The target is a CRAL-TRIO domain-containing protein from a Marinimicrobia bacterium.

Target sequence: MFAEFNIDNFPIVIVTFSESIHYEEEFNQFLVYWLTLYNNKDDFSFIFDTRNMKNIPFKYAIKMTLFIKSLRKQPYHYLQKSLILVNDNTIKRLLDFVFTLQSPVAPVYLWLTEEDNKDILIETINQVTRVNLYENMIYIKPNSSLIPFL

Starting minibinder sequence: QLTEEEEIEEQRGFFRRAIRRFRRAVRNSEALSERGRRRLRRILAKAEDLLEELAEAEDDEDFDDVAEEIDRPLRIVKRALDEAEEEAEAQ

Structure prediction before any mutation:
């Protein structure tokens, strides 16, 4: 399983990613589950823990880019913000690729951290804003008008 | 389910469209200087040349290597466009 969703702390949804994608269907299931969260018609936010991911093929960054394009066409966006936990390696580069081509549909906070305490992570996403960033955190502006749409 | 060849061609189409979108953004930017526009156009031309190498990739590792070489110039162009816009807004 590539992505494990934990909804115990809804409206904060914690998604933990495995080291690699063994089957393309695992990635597709991740996207399908993301879309099912919209069926609740309740606002929510993501914590994406990508720190275990390694050697993800570029094709999945392309697929993610196209998925964000499709999300932007939705009439309603229940996603309020995302906190993405990263390290200094390849995944940060893949995220840079994705967000170069498609701005996120909601604010994204990239956080270089080793923090593992779930309560602290939940507190962090609840408190972060564009003007109140934690150390080693990068704000990515949603819905940029300068990003060409595919 | 796509074949491996169809998947590669779909990915090449994605990069071709991305480069075309960045050429349009560079062409239409009111914030870029004329010198900046020429520089970014040259960078995008190099990215377009690399599209041919994607078609020649023989396995996933070769493909990913060329894809990263295309990604780098796209990031440079994106950063330059963003910086020009920020400078124009800061007046």

All structures and binding outcomes here are computational predictions, and none has been measured.

## Round 1: Q11E + F14W + K78Q

Q11E + F14W + K78Q is predicted to impair binding severely. In the starting design, the binder's first helix lays Q11 against target K59 and I62, and F14 in a largely hydrophobic patch of I62, T65, L66, F97, L101 and L150. K78, on the third helix, touches target T100. The variant cannot be placed reliably on the target. Tryptophan may be too bulky for the patch, but any of the substitutions could be responsible. The starting design remains the parent, the design that the next round builds on.

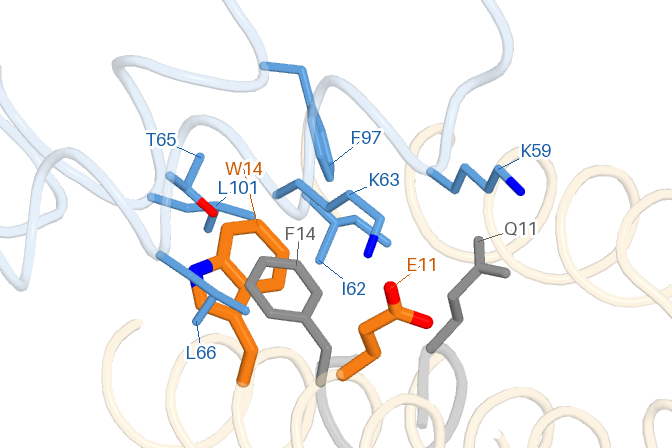
F14W and Q11E near target K59, I62, L66 and F97, with old side chains in gray, new ones in orange and target residues in blue. Only one of the repeated predictions is pictured each time, with dashes for its possible hydrogen bonds; the text goes by what most predictions agree on, which may be fewer bonds.

## Round 2: R21G + E34P

Introduced into this binder, R21G + E34P is a predicted improvement for binding. R21, on the first helix, lies along the target's C-terminal loop and hydrogen-bonds to the backbone of P148 and F149. Glycine only grazes that loop, while binder F15 gains contact with target F58. Position 34, on the second helix, has no lasting target contact with either residue. The contacts do not readily explain the gain. Both substitutions enter the parent.

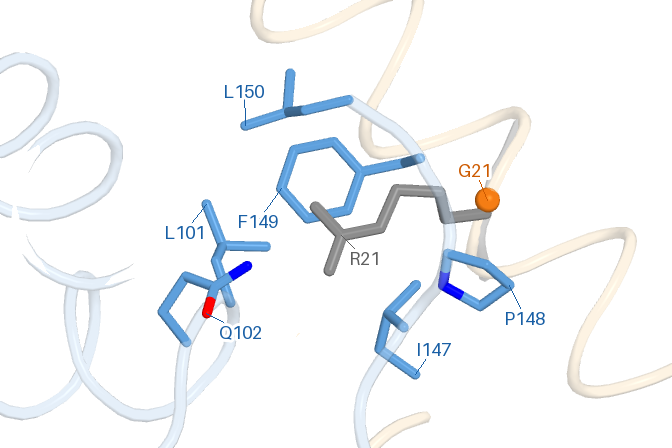
R21G beside target I147, P148, F149 and L150.

## Round 3: D71T + K78R

The D71T + K78R variant is predicted to engage the target about as strongly as the parent does. Threonine keeps the aspartate's contact with target F97. R78 still touches target T100 and adds a hydrogen bond to its backbone, but binder R75 loses contact with T100, which may offset the addition. Neither substitution is kept.

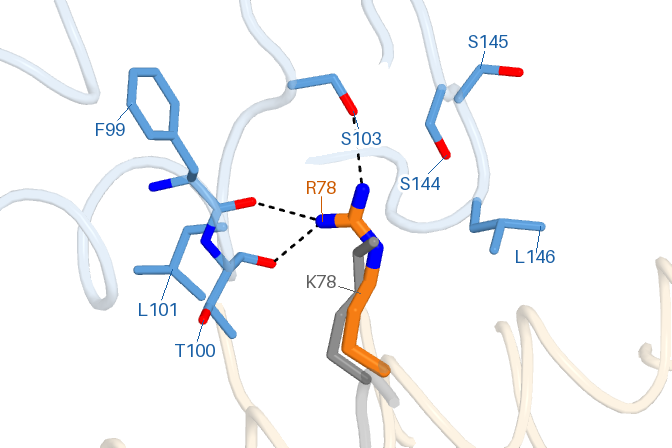
K78R near target T100, S144 and L146.

## Round 4: F22M + R75T

F22M + R75T is expected to impair binding. F22, on the first helix, spans target L101 and I147, whereas methionine reaches only I147. On the third helix, R75 rests against target T100, which the shorter threonine hardly reaches. Either loss of coverage could account for the result, and the parent stays.

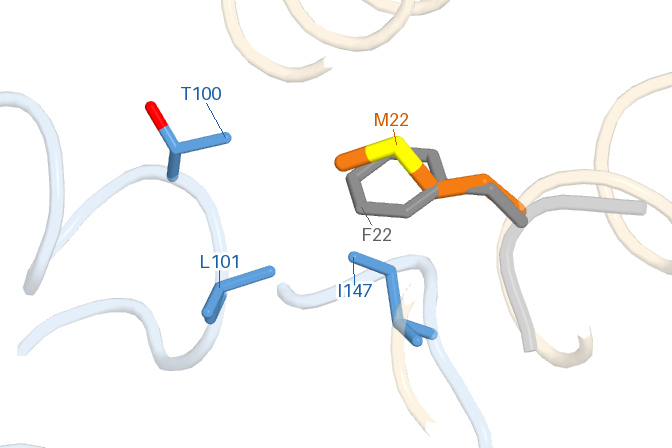
F22M with target T100, L101 and I147.

## Round 5: Q11Y + K78R

In this binder, Q11Y + K78R is a modelled improvement for binding. Tyrosine covers target K59 and I62 as glutamine does, but offers a broader nonpolar face. R78 hydrogen-bonds to the target's T100 backbone and to S144, and lies against L146. Binder R17 and L81 gain contacts with target F149 and L146 respectively, while F15 leaves target F58. Since K78R also appears in the neutral round 3, its value may depend on the accompanying substitution. Both are carried forward.

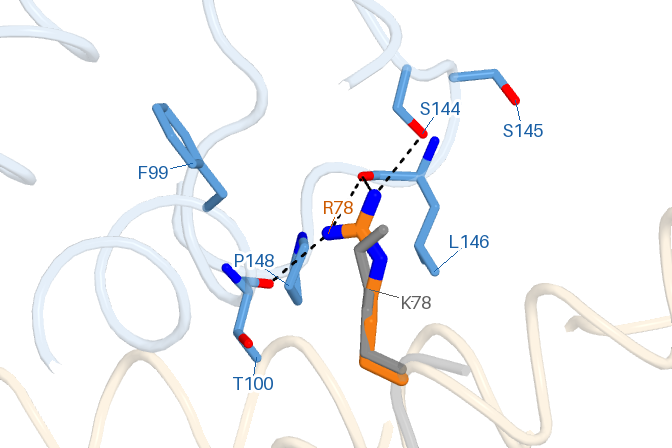
K78R among target T100, S144, S145 and L146.

## Round 6: F15V + D64N

The F15V + D64N variant is expected to engage the target far less strongly than the parent does. In the parent, F15 contacts target I62 and F97, and D64, on the third helix, touches target F58 and hydrogen-bonds to its backbone. The variant yields no dependable complex. Valine may leave a hydrophobic gap, though removing the charge at 64 could also matter. Both are dropped.

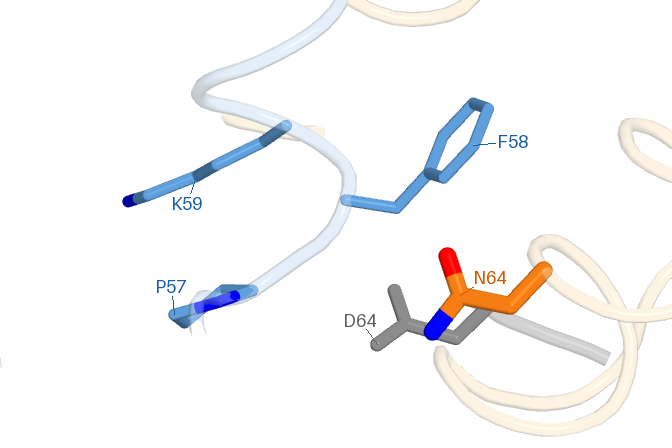
D64N beside target P57, F58 and K59.

## Round 7: F63L + D71T + L81Y

F63L + D71T + L81Y, all on the third helix, is predicted to improve binding. Leucine gives up F63's contacts with target K59 and I62, while T71 touches target T100 as well as F97. Y81 keeps the leucine's contact with target L146 and adds a hydrogen bond to S145. Binder F22 also reaches L146, and R24 bonds to the target's P148 backbone. A firmer hold on the C-terminal loop may outweigh the losses, which include D64's hydrogen bond. All three join the parent.

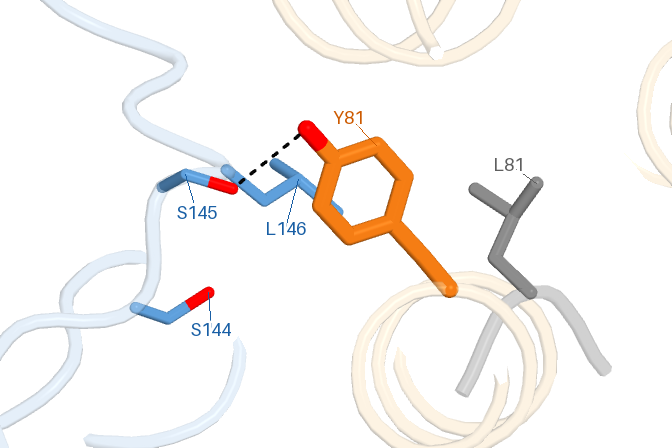
L81Y next to target S144, S145 and L146.

## Round 8: F22Y + R24F + T71D

Introduced into this parent, F22Y + R24F + T71D is a large predicted setback for binding. Y22 hydrogen-bonds to the target's T100 backbone but loses L101. F24 cannot make the arginine's hydrogen bond to target P148, and shifts from L150 to F149. D71 loses target T100, and binder F14 slips off F97 and F149. The new hydrogen bond apparently does not compensate, and none of the substitutions is kept.

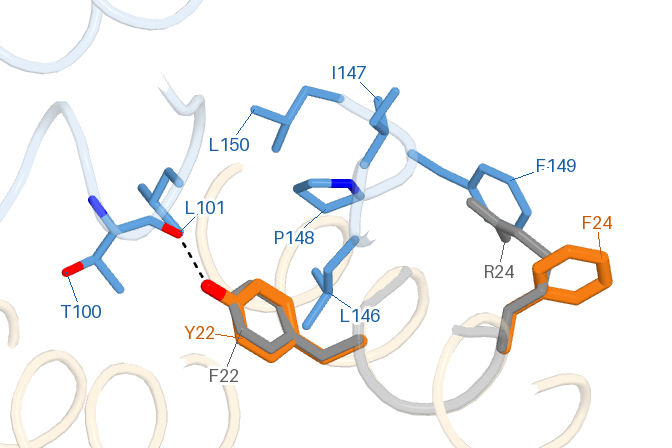
F22Y and R24F near target T100, L101, P148 and F149.

## Round 9: F14G + F15M + D82F

The F14G + F15M + D82F variant is computed to engage the target much less strongly than the parent does. No credible bound arrangement emerges. Glycine removes the ring that fills the target's hydrophobic patch, methionine replaces the ring against target F97, and phenylalanine cannot make D82's hydrogen bond to target S144. Losing F14 is a plausible cause, though it is not tested alone. The parent is unchanged.

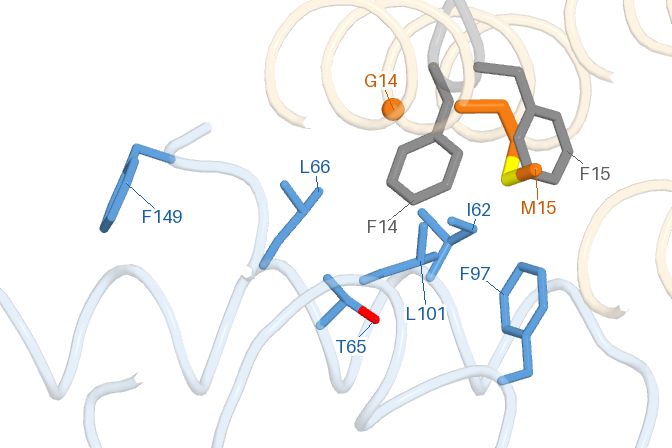
F14G and F15M facing target I62, L66, F97 and F149.

## Round 10: R78P

R78P is predicted to impair binding severely. Arginine hydrogen-bonds to target S144 and to the backbone of T100 and L146, whereas proline merely touches T100. Binder R17 and R24 also lose their hold on the C-terminal loop. The missing bonds are a likely cause, and proline may distort the third helix too. R78 stays.

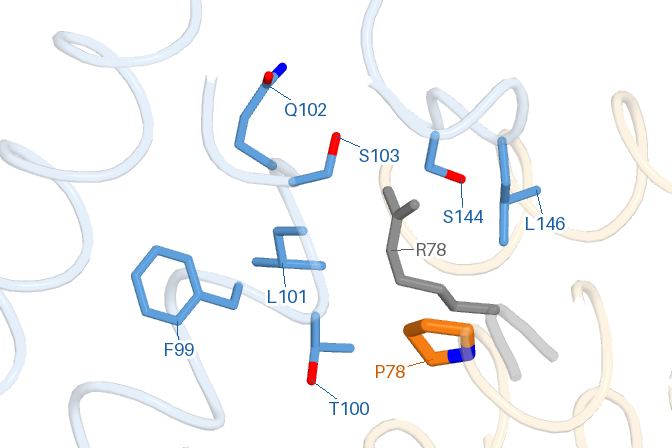
R78P near target T100, S144 and L146.

## Round 11: R78K + Y81L

In this parent, R78K + Y81L is a major modelled setback for binding. Lysine keeps the charge and the bond to target S144, but not the backbone bonds to T100 and L146. L81 loses the bond to target S145 and only brushes the loop, and binder F22 moves from L146 and P148 to I147. Positive charge at 78 seems insufficient to preserve the arrangement, at least with leucine at 81. Neither reversion is kept.

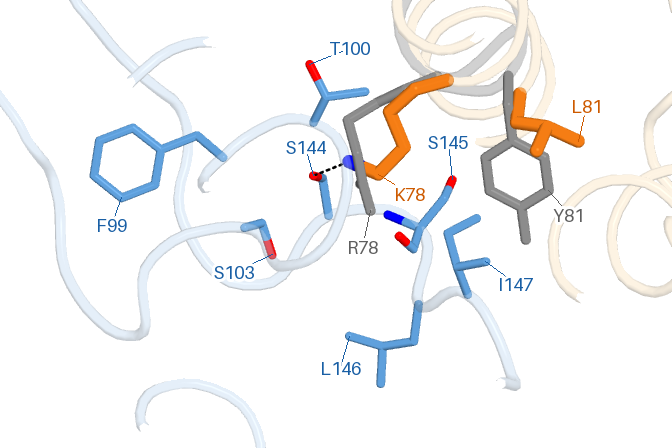
R78K and Y81L beside target T100, S144, S145, L146 and I147.

## Round 12: R78I + E86Y

The R78I + E86Y variant is predicted to engage the target far less strongly than the parent does. Isoleucine keeps contact with target T100 and L146, but its side chain cannot hydrogen-bond, and binder F14 loses target F97 and F149. Near the binder's C-terminus, E86 grazes target R130 and K141, while tyrosine makes no lasting contact. The result suggests that nonpolar contact cannot replace R78's bonds. The parent stays.

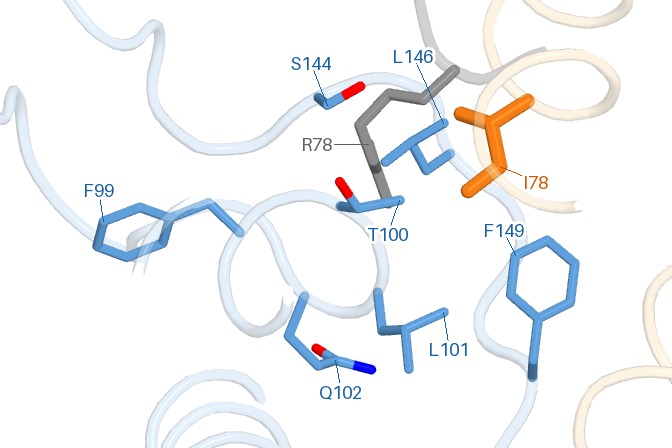
R78I near target T100, S144 and L146.

## Round 13: A18V + Y81F

A18V + Y81F is expected to impair binding. Valine, on the first helix, adds target L101 to the alanine's contact with F149, but binder R17 loses F149. F81 still lies against target S145 and L146 but lacks the hydroxyl that bonds to S145. That lost bond may explain the decline, although crowding by valine is also possible. Both are discarded.

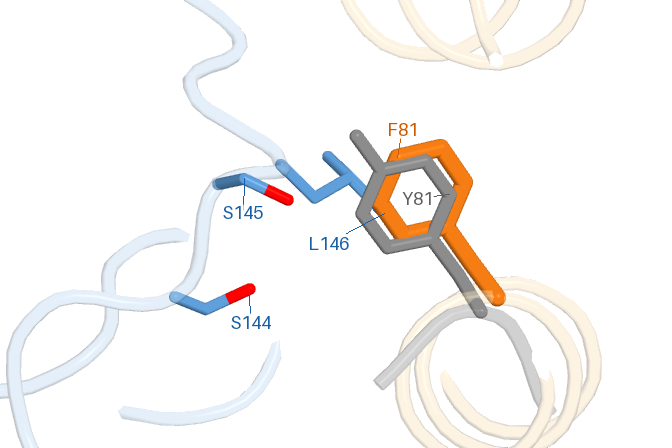
Y81F beside target S144, S145 and L146.

## Round 14: F15G + F22H

Introduced together, F15G + F22H is a large predicted setback for binding. Glycine removes the ring against target F97, and histidine puts a smaller, polar ring where F22 meets target L101, L146 and P148. The complex can no longer be modelled with confidence, plausibly because both hydrophobic contacts suffer. The parent keeps both phenylalanines.

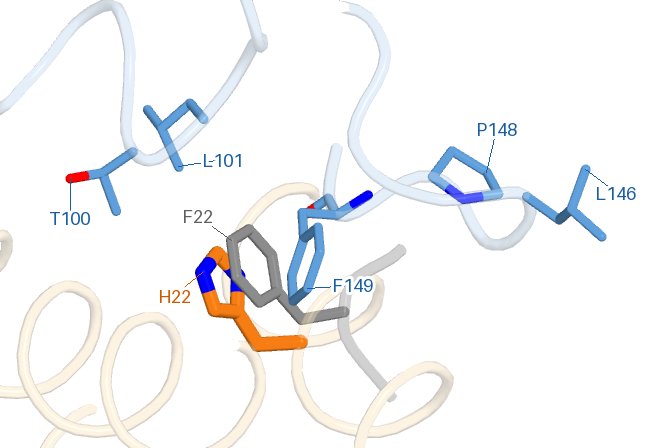
F22H among target L101, L146 and P148.

## Round 15: A25L

The A25L variant is expected to engage the target much less strongly than the parent does. A25, on the first helix, sits against target L146, yet the larger leucine scarcely touches it. Binder F22 loses L146 and P148, and R24 loses its bond to P148, although R78 gains one to target S103. Leucine appears to push the loop away, and A25 is retained.

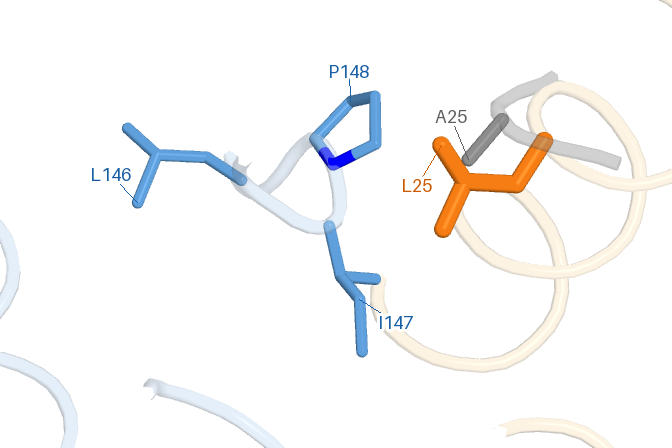
A25L next to target L146, I147 and P148.

## Round 16: E4L

E4L is predicted to improve binding. Neither residue at this site near the binder's N-terminus makes lasting contact with the target, and binder Y11 loses its contact and backbone hydrogen bond with target K59. The contacts do not explain the gain. E4L enters the parent.

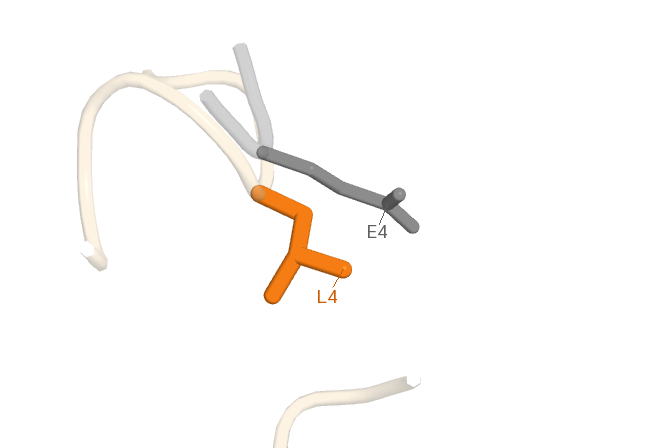
E4L, with no target residue close enough to be drawn.

## Round 17: D65A + A67V + Y81L

In this parent, D65A + A67V + Y81L is a major computed setback for binding. Position 65 stays clear of the target, and V67 adds target F97 to the alanine's contact with F58. L81 loses the tyrosine's contacts with target S145 and L146, and binder F22 again shifts from L146 and P148 to I147. The parallel with round 11 points to Y81L, though neither round isolates it. None is kept.

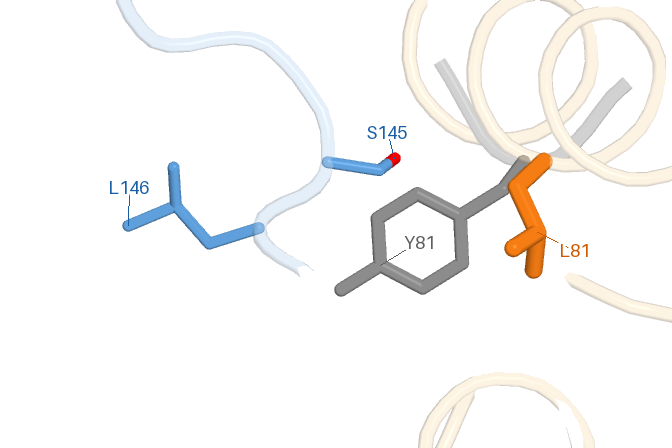
Y81L beside target S145 and L146.

## What the target wants

The best design is the round 16 variant, which carries E4L + Q11Y + R21G + E34P + F63L + D71T + K78R + L81Y and is predicted to bind far better than the starting design.

Final sequence: QLTLEEEIEEYRGFFRRAIRGFRRAVRNSEALSPRGRRRLRRILAKAEDLLEELAEAEDDEDLDDVAEEITRPLRIVRRAYDEAEEEAEAQ

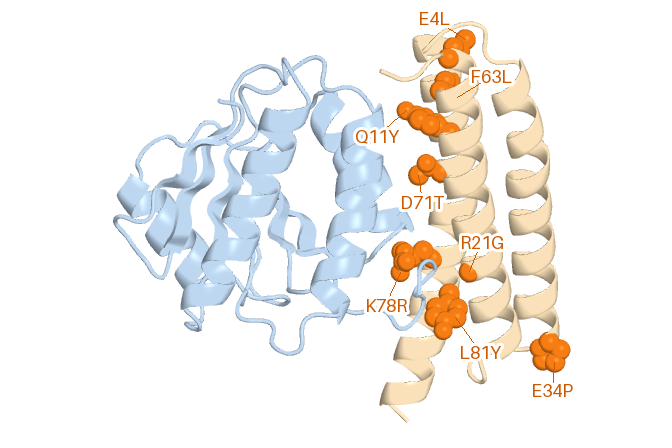
The final complex, with the target in pale blue, the binder in pale orange and side chains that differ from the start as orange spheres.

The predictions favor aromatic side chains on the binder's first helix: F14 in the target patch around I62, L66, F97 and L101, F15 against F97, F22 against L146 and P148, and Y11 over I62. Every variant replacing one of these phenylalanines fares worse, though always alongside other substitutions. Position 25 appears to need a small residue to leave room for target L146.

On the third helix, the predictions favor hydrogen bonding to the target's C-terminal loop. Arginine at 78 links target T100 to S144 and L146, and tyrosine at 81 bonds to S145 while covering L146. Binder D82 also bonds to S144, T71 rests on F97 and T100, and E68 and R75 form salt bridges with target R93 and D96, though none of these is tested alone.

The clearest things to avoid are proline at 78 and leucine at 25. With less certainty, the predictions also disfavor lysine or isoleucine at 78, losing the tyrosine at 81, and small or polar replacements for the first helix's phenylalanines.